# Mutating a helical minibinder against a Sphingomonas STAS/SEC14 protein

The target is a STAS/SEC14 domain-containing protein from Sphingomonas, possibly just one domain of it. Its site combines several loops with a neighboring helix, mixing hydrophobic side chains with arginines and polar groups.

Target sequence: MNAAFAIETRRDLNLLDVRMAGFFSLDDVARYRAAMTEASRALGGDPGQQRLLCDISEMRIQSQQVVEAFRENMADPLYARRRIAFVVSPTLARTQVQRAMGNRTARLFLAREEAEGWLAEGG

Starting minibinder, 93 residues: GYIEELAEGMPKIEKEMGRRFQEEAKEKLVEYKEFKRRAMEKGKEKLSEEEYEEDVRNFRKLLKLMVRLSMKDLRQELREELREAEEEEAEAQ

The two are predicted to dock like this:
């Protein structure tokens, strides 16, 4: 299953709404990073005040090289967000995501509605 | 009572979940092999047979690690459930 992603901006919630699926190559991670940079800029304001909903329930387990590339992106201050919600499947992929996250602004959810509710809290 | 039943049931839960994680790992390995073969066929990756086999071995090791970590997390969750049940019982007295 080839990599796929979609990014939507939700101005009313100051939110980047992302879906991702499949196996990513390093080139796919780079394309995703560029698309996120543009979407964040289009949404406007301070990226650190933006919210991120990232539905990765359709992502496969990624190679260690790809996981490290995603981790490097998350560690970049330019990609800091006020809150980050990951929607994951209850599989080995959940464990990979849990181990890849190192930041307190991110939380894992099994249901999209729960993630949306948490992102809306705290204004 | 409930606490004793929970503690007695924990090894059975661990065994069943371990079986499920191992089966998932087998399925994920098949998916990875198919993905890599298609990437090589389409020219997205150029790997010798030896390089392919090493890549698959590394991914298999990653899956084994994910199973081990998932079991570690499960055991911790079960111990926390038991601890919380014991605390609630003590507080109810």
């Amino acid at each position: 299953m080839n990599a796929a992603f979609a990014i939507e901006t939700r101005r009313d919630l100051n939110l980047l709404d992302v879906r991702m699926a499949g196996f990513f190559s390093l080139d796919d991670v780079a394309r995703y990073r560029a698309a996120m940079t543009e979407a964040s800029r289009a949404l406007g304001g301070d990226p650190g005040q933006q919210r991120l909903l990232c539905d990765i329930s359709e992502m496969r387990i990624q190679s260690q090289q790809v996981v490290e590339a995603f981790r490097e992106n998350m560690a970049d201050p330019l990609y800091a967000r006020r809150r980050i919600a990951f929607v994951v499947s209850p599989t080995l992929a959940r464990t990979q995501v849990q181990r890849a996250m190192g930041n307190r602004t991110a939380r894992l959810f099994l249901a999209r509605e729960e993630a949306e509710g948490w992102l809306a809290e705290g204004g | 009572g409930y606490i004793e039943e929970l503690a007695e049931g924990m090894p059975k839960i661990e065994k069943e979940m371990g079986r499920r994680f191992q089966e998932e790992a087998k399925e994920k390995l098949v998916e990875y092999k198919e993905f890599k073969r298609r990437a090589m066929e389409k020219g997205k990756e150029k790997l010798s047979e030896e390089e392919y086999e090493e890549d698959v071995r590394n991914f298999r090791k990653l899956l084994k690690l994910m199973v081990r970590l998932s079991m570690k997390d499960l055991r911790q969750e079960l111990r926390e459930e038991l601890r919380e049940a014991e605390e609630e019982e003590a507080e109810a007295q």

Binder helix 1 lies against target M1, F23, R60, T91 and L92. Helix 2 runs from target I61 and S63 to the helical stretch between L92 and R99.

All structures and binding outcomes here come from computation, not from experiments. Each trial mutates the working design, meaning the best one so far, and is compared with it.

## Trial 1: E24L/L63A

The pair under evaluation is E24L/L63A, and the result is a much looser predicted binder. In the starting design, binder E24 hydrogen-bonds to target T91 and the backbone of L92, while binder L63 rests against target I61. Leucine cannot make those bonds, and alanine has little reach. Either could matter, but the variant cannot be placed reliably on the target.

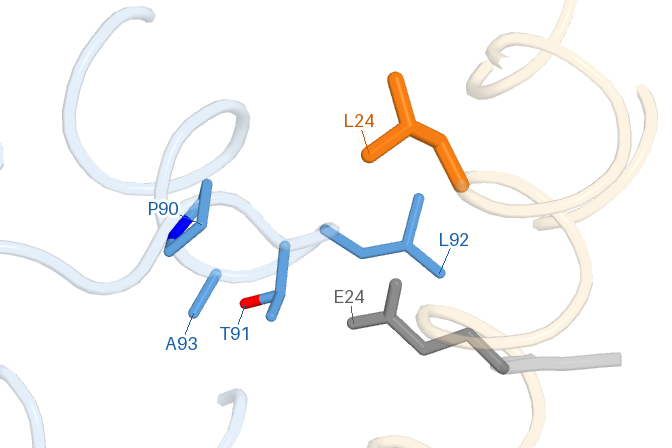
E24L overlaid on the earlier pose, with the old side chain gray, the new one orange and target P90, T91, L92 and A93 blue. Throughout, dashed lines are the polar contacts of just the one model drawn; the discussion ignores those that don't recur across predictions.

## Trial 2: E24N/L62Q

With E24N/L62Q applied, predicted binding is greatly reduced. Asparagine is polar but may be too short for the glutamate's bonds to target T91 and L92. Glutamine replaces a helix 2 leucine that touched target S63. No dependable pose emerges to show the new contacts.

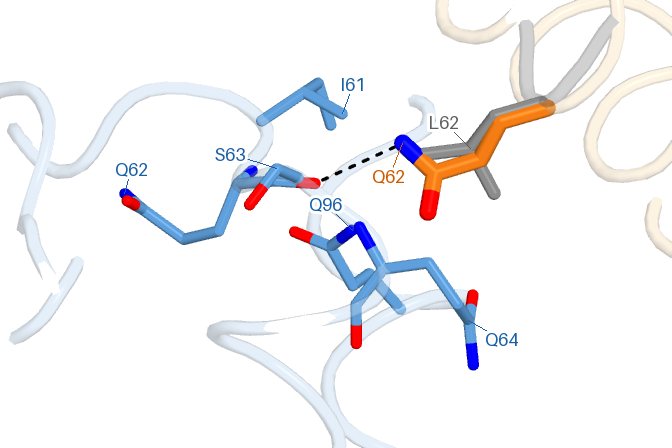
L62Q beside target I61, Q62, S63 and Q96.

## Trial 3: L69E/S70D

L69E/S70D is expected to weaken binding sharply. On helix 2, L69 lay against target R99 and S70 hydrogen-bonded to target T95. The variant's placement is uncertain, but a charged aspartate so near hydrophobic target L92 could be costly to strip of water.

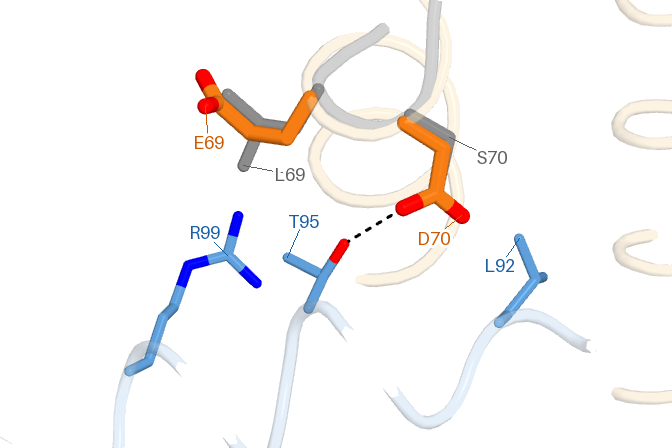
S70D and L69E with target L92, T95 and R99.

## Trial 4: M66S/S70T

The prediction for M66S/S70T is strongly affinity-reducing. Binder M66 spanned target L92, T95 and Q96, a surface serine is probably too small to cover. Threonine keeps a hydroxyl at binder position 70 but adds a methyl group. The modelled complex is unreliable, and neither mutation can be singled out.

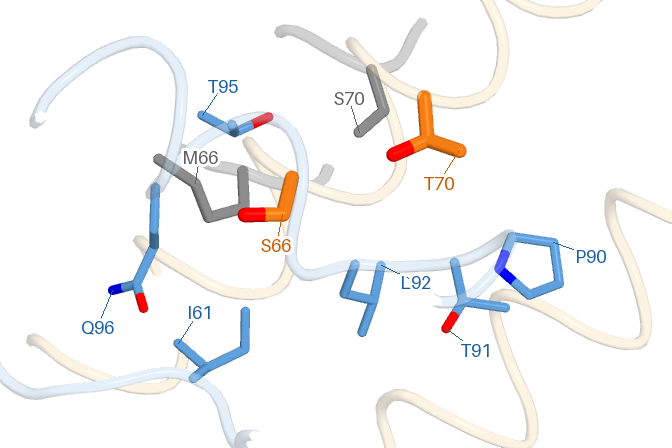
M66S and S70T among target I61, L92, T95 and Q96.

## Trial 5: E24M/F35H

In the presence of E24M/F35H, modelled binding appears greatly diminished. Methionine cannot reproduce the glutamate's hydrogen bonds to target T91 and L92. Further along helix 1, histidine replaces the larger, greasier ring that met target M1 and F23. Both are plausible costs, though no convincing pose confirms them.

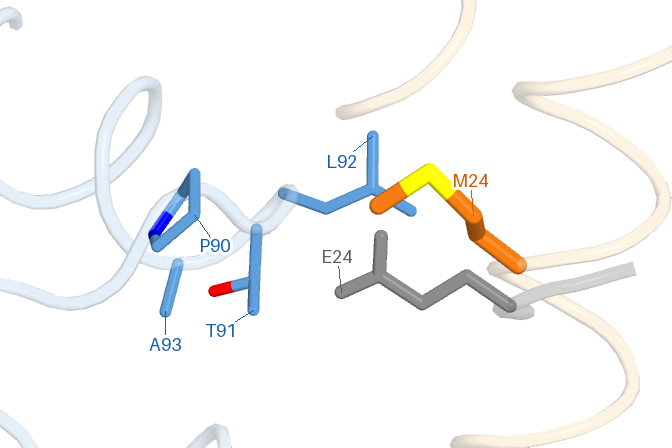
E24M near target P90, T91, L92 and A93.

## Trial 6: F21L/E31R

Here it is F21L/E31R being evaluated, and the variant is predicted to bind far more loosely. Binder F21 touched target L92, and binder E31 formed a salt bridge with target R60. The new contacts are unresolved, but the charge reversal presumably turns attraction into repulsion.

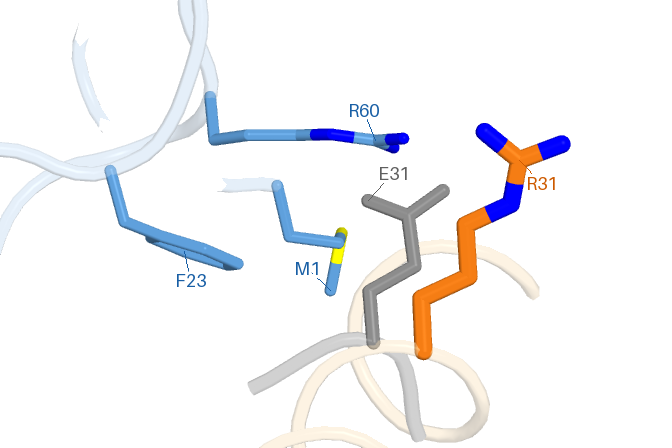
E31R with target M1, F23 and R60.

## Trial 7: F35M/L69K

Once F35M/L69K is applied, computed binding drops steeply. The binder gives up its ring against target M1 and F23, and gains a positive charge where leucine met target R99. Poorer packing and repulsion are reasonable guesses, since the variant has no trustworthy placement.

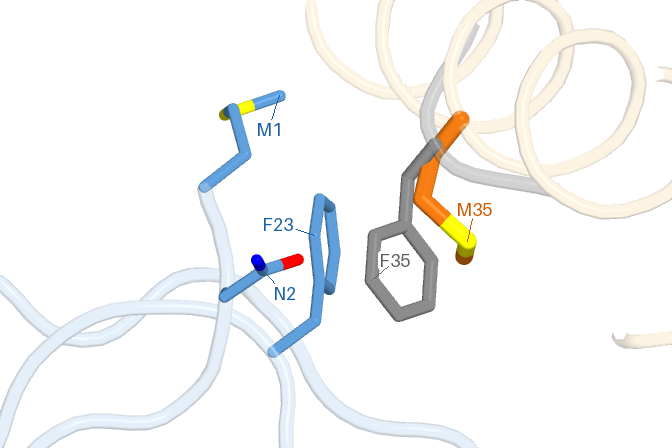
F35M beside target M1, N2 and F23.

## Trial 8: Y32K/M66H

Y32K/M66H is expected to make binding much weaker. Binder Y32 leaned on target F23, and binder M66 on target L92, T95 and Q96. A charged lysine and a stiffer, polar histidine probably suit these surfaces poorly, although how this variant would sit is unclear.

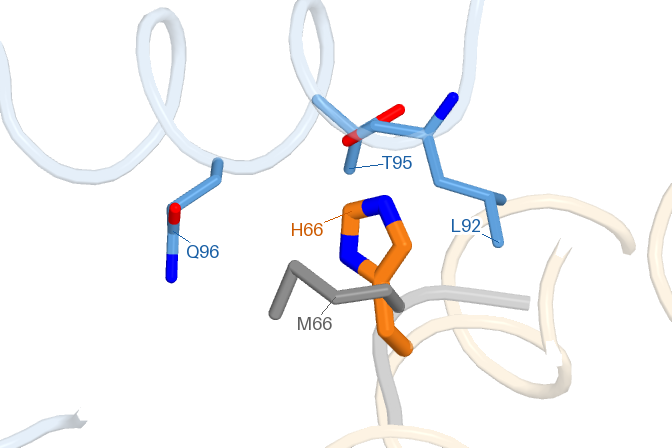
M66H overlaid on the earlier pose, with target L92, T95 and Q96.

## Trial 9: L62A/S70N

The computed verdict on L62A/S70N is a large loss of affinity. Alanine trims the side chain that met target S63, while asparagine enlarges the one bonded to target T95. No reliable complex is obtained, and the starting sequence remains the working design.

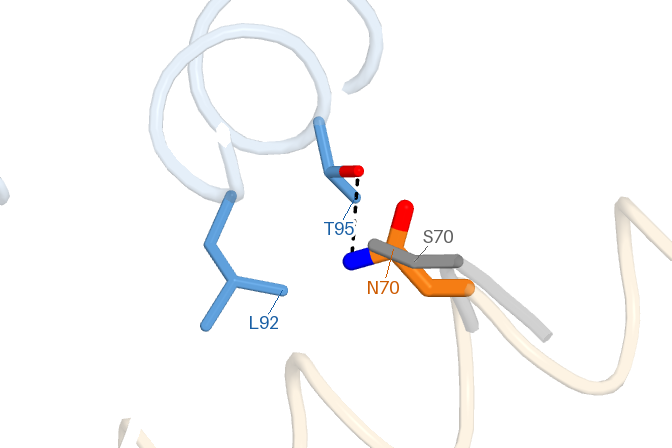
S70N next to target L92 and T95.

## Trial 10: L62T/D73N

The pair evaluated is L62T/D73N, and the result is a much tighter predicted binder. Binder L62 had rested on target S63, whereas T62 only grazes target I61, Q62 and Q96. Binder position 73 trades a salt bridge with target R99 for a hydrogen bond to target Q98.

Elsewhere, binder F59 picks up target Q62, binder F35 leaves target M1, and binder K28 comes against target R60 despite their like charges. This suggests that the interface settles a little differently, though neither mutation can take sole credit. Both are carried forward.

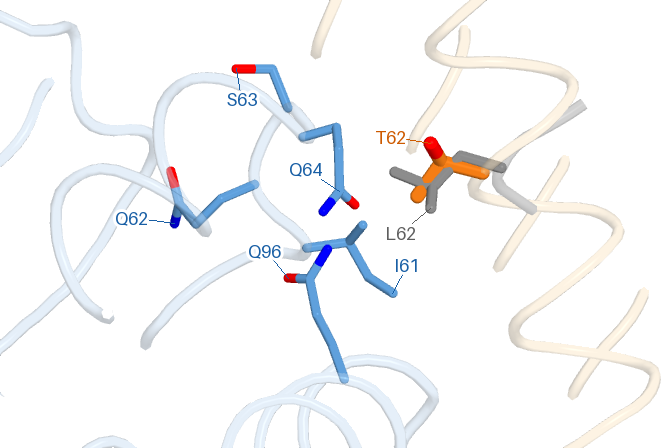
L62T with target I61, Q62, S63 and Q96.

## Trial 11: Y32W/N73F

With Y32W/N73F present, predicted binding appears much weaker. In the working design, Y32 touches target F23 and S63, but tryptophan keeps only F23. Binder F73 lies against target T95 and Q98, without the hydrogen bond to Q98. Binder F59 also loses target Q62. Added packing on target M1 and T95 apparently does not compensate.

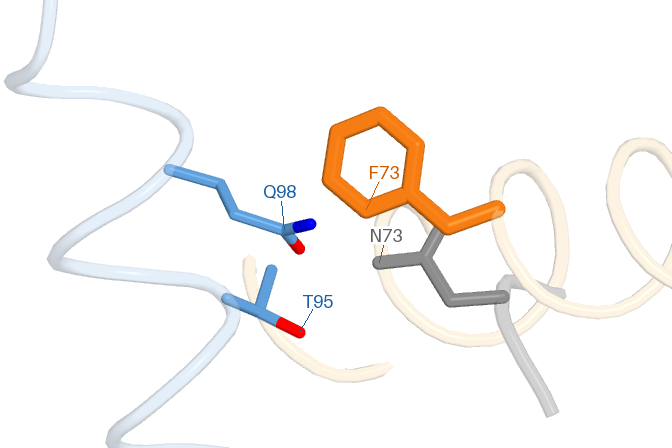
N73F beside target T95 and Q98.

## Trial 12: F35H/S70L

F35H/S70L is expected to weaken binding severely. Histidine still meets target F23, as phenylalanine did. Binder L70 contacts target L92 and T95 but cannot keep serine's hydrogen bond to T95, and binder F21 loses target L92. The leucine may be too bulky, although the histidine could also contribute.

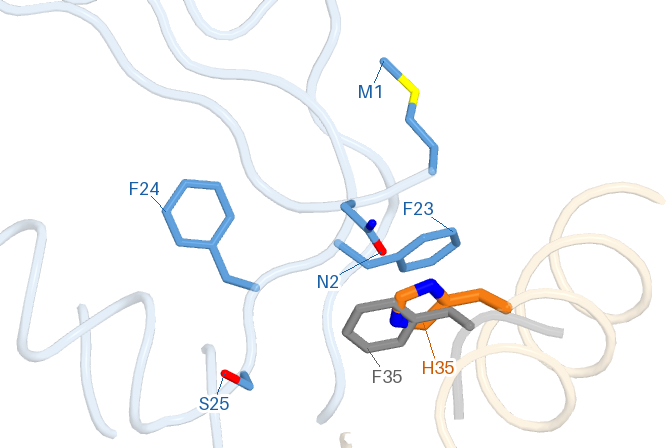
F35H with target M1, N2, F23, F24 and S25.

## Trial 13: K28Q/R38E

The prediction for K28Q/R38E is affinity-enhancing. On helix 1, K28 held a positive charge close to target R60. Glutamine keeps the packing without the charge, and also reaches target I61, hydrogen-bonding to its backbone. Binder R38 had no consistent contact, and E38 just brushes target N2. The contacts point toward K28Q, but it is never tested alone. Both mutations join the working design.

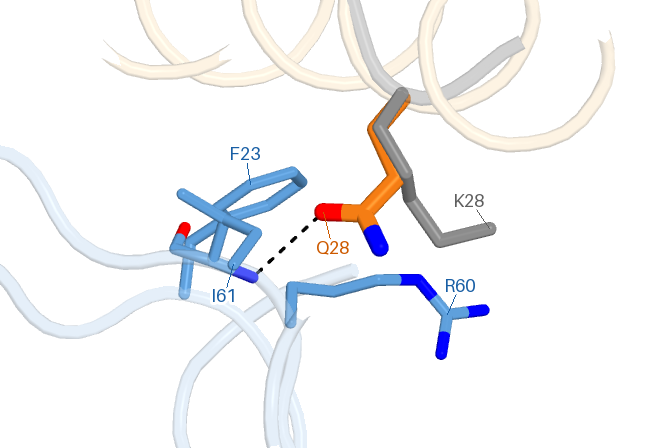
K28Q near target F23, R60 and I61.

## Trial 14: S70N/E77D

Under evaluation is S70N/E77D, which gives a looser predicted binder. Binder N70 keeps the hydrogen bond to target T95 and adds contact with target L92. Binder D77, one carbon shorter than glutamate, loses the salt bridge to target R94. Binder N73 also loses its bond to target Q98. These losses may outweigh the new packing of binder L69 on target T95 and R99.

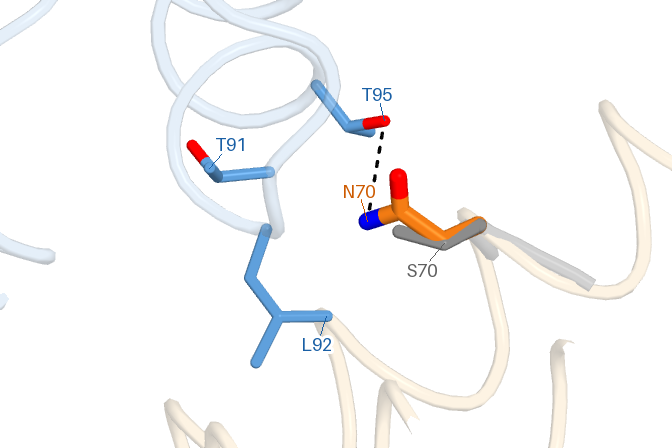
S70N with target T91, L92 and T95.

## Trial 15: F21L/E31W

With F21L/E31W applied, modelled binding is reduced. Leucine retains the contact with target L92. Tryptophan lies against target F23 and R60 but cannot replace the glutamate's salt bridge to R60, a likely cost that also fits trial 6. F21L is present in both trials, however, and could be responsible too. Binder E24 gains a hydrogen bond to target T91, while binder M66 loses contact with target I61.

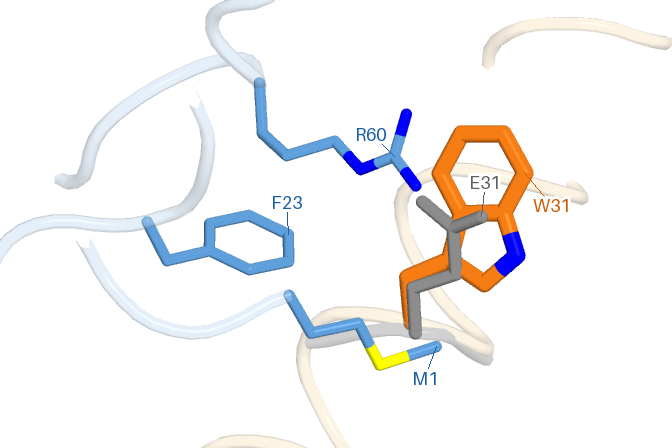
E31W beside target M1, F23 and R60.

## Trial 16: A25F/F35W

A25F/F35W is expected to leave binding about as it is. Binder position 25 hardly reaches target L92 with either side chain. Tryptophan preserves phenylalanine's packing against target F23, F24 and S25, and adds contact and a hydrogen bond with target N2. The contacts do not explain why this brings no gain. The working design is unchanged.

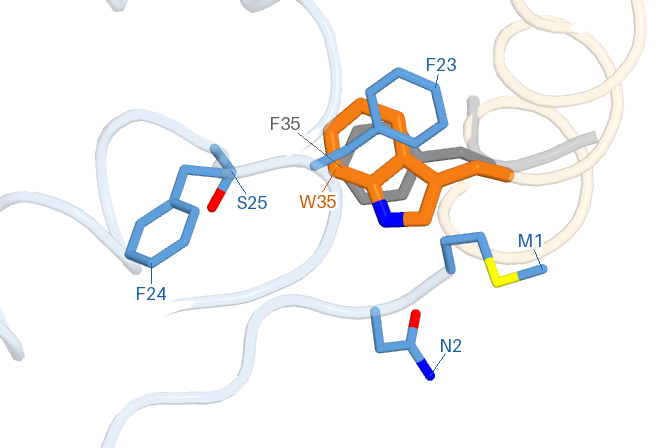
F35W among target N2, F23, F24 and S25.

## Trial 17: F35K/E86A

The computed verdict on F35K/E86A is reduced affinity. Lysine keeps target F23 but exchanges F24 and S25 for M1 and N2, and binder E31 gains a hydrogen bond to the backbone of target M1. Binder position 86 makes no lasting contact before or after, so losing the ring is the likelier cause.

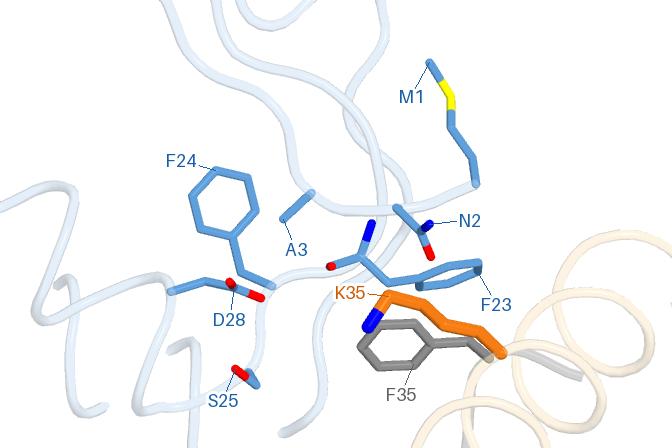
F35K with target M1, N2, F23, F24 and S25.

## The final design

The best design carries K28Q/R38E/L62T/D73N, from trials 10 and 13. It is predicted to bind far better than the start, and its interface is modelled with confidence.

Final sequence: GYIEELAEGMPKIEKEMGRRFQEEAKEQLVEYKEFKREAMEKGKEKLSEEEYEEDVRNFRKTLKLMVRLSMKNLRQELREELREAEEEEAEAQ

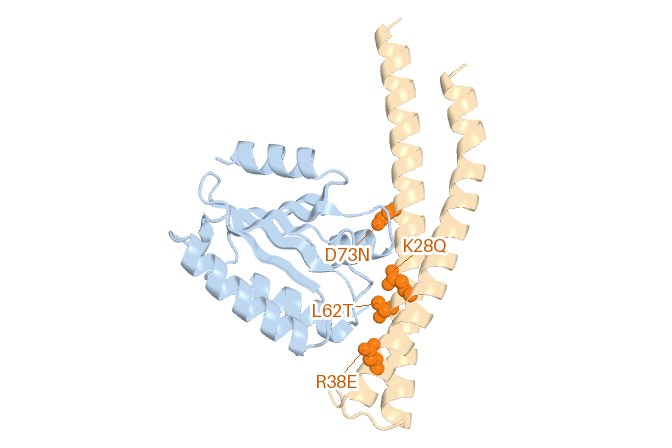
The final complex, with the target pale blue, the binder pale orange and side chains that differ from the start as orange spheres.

## What this target wants from a binder

Mutations always come in pairs here, so preferences at single positions are inferences. The predictions favor hydrophobic cover on three target residues: F23 (by binder Y32 and F35), I61 (by binder F59, L63 and M66) and L92 (by binder F21, M66 and V67). Binder position 35 seems to need a large aromatic ring, since tryptophan is tolerated while variants with histidine, methionine or lysine fare worse.

Around that packing, the predictions favor polar side chains of suitable length and charge. Binder E24 bonds to the backbone of target L92, and binder E31 and E77 pair with target R60 and R94. Neutral amides suit binder positions 28 and 73, bonding to the target's I61 backbone and Q98. Their companions, binder E38 and T62, make only light contact. Binder position 70 appears best as a small serine bonded to target T95, as every variant with something larger loses ground.

The predictions argue against placing positive charge near target R60, shortening or replacing binder E24, E31 and E77, and swapping hydrogen-bonding side chains for hydrophobic bulk.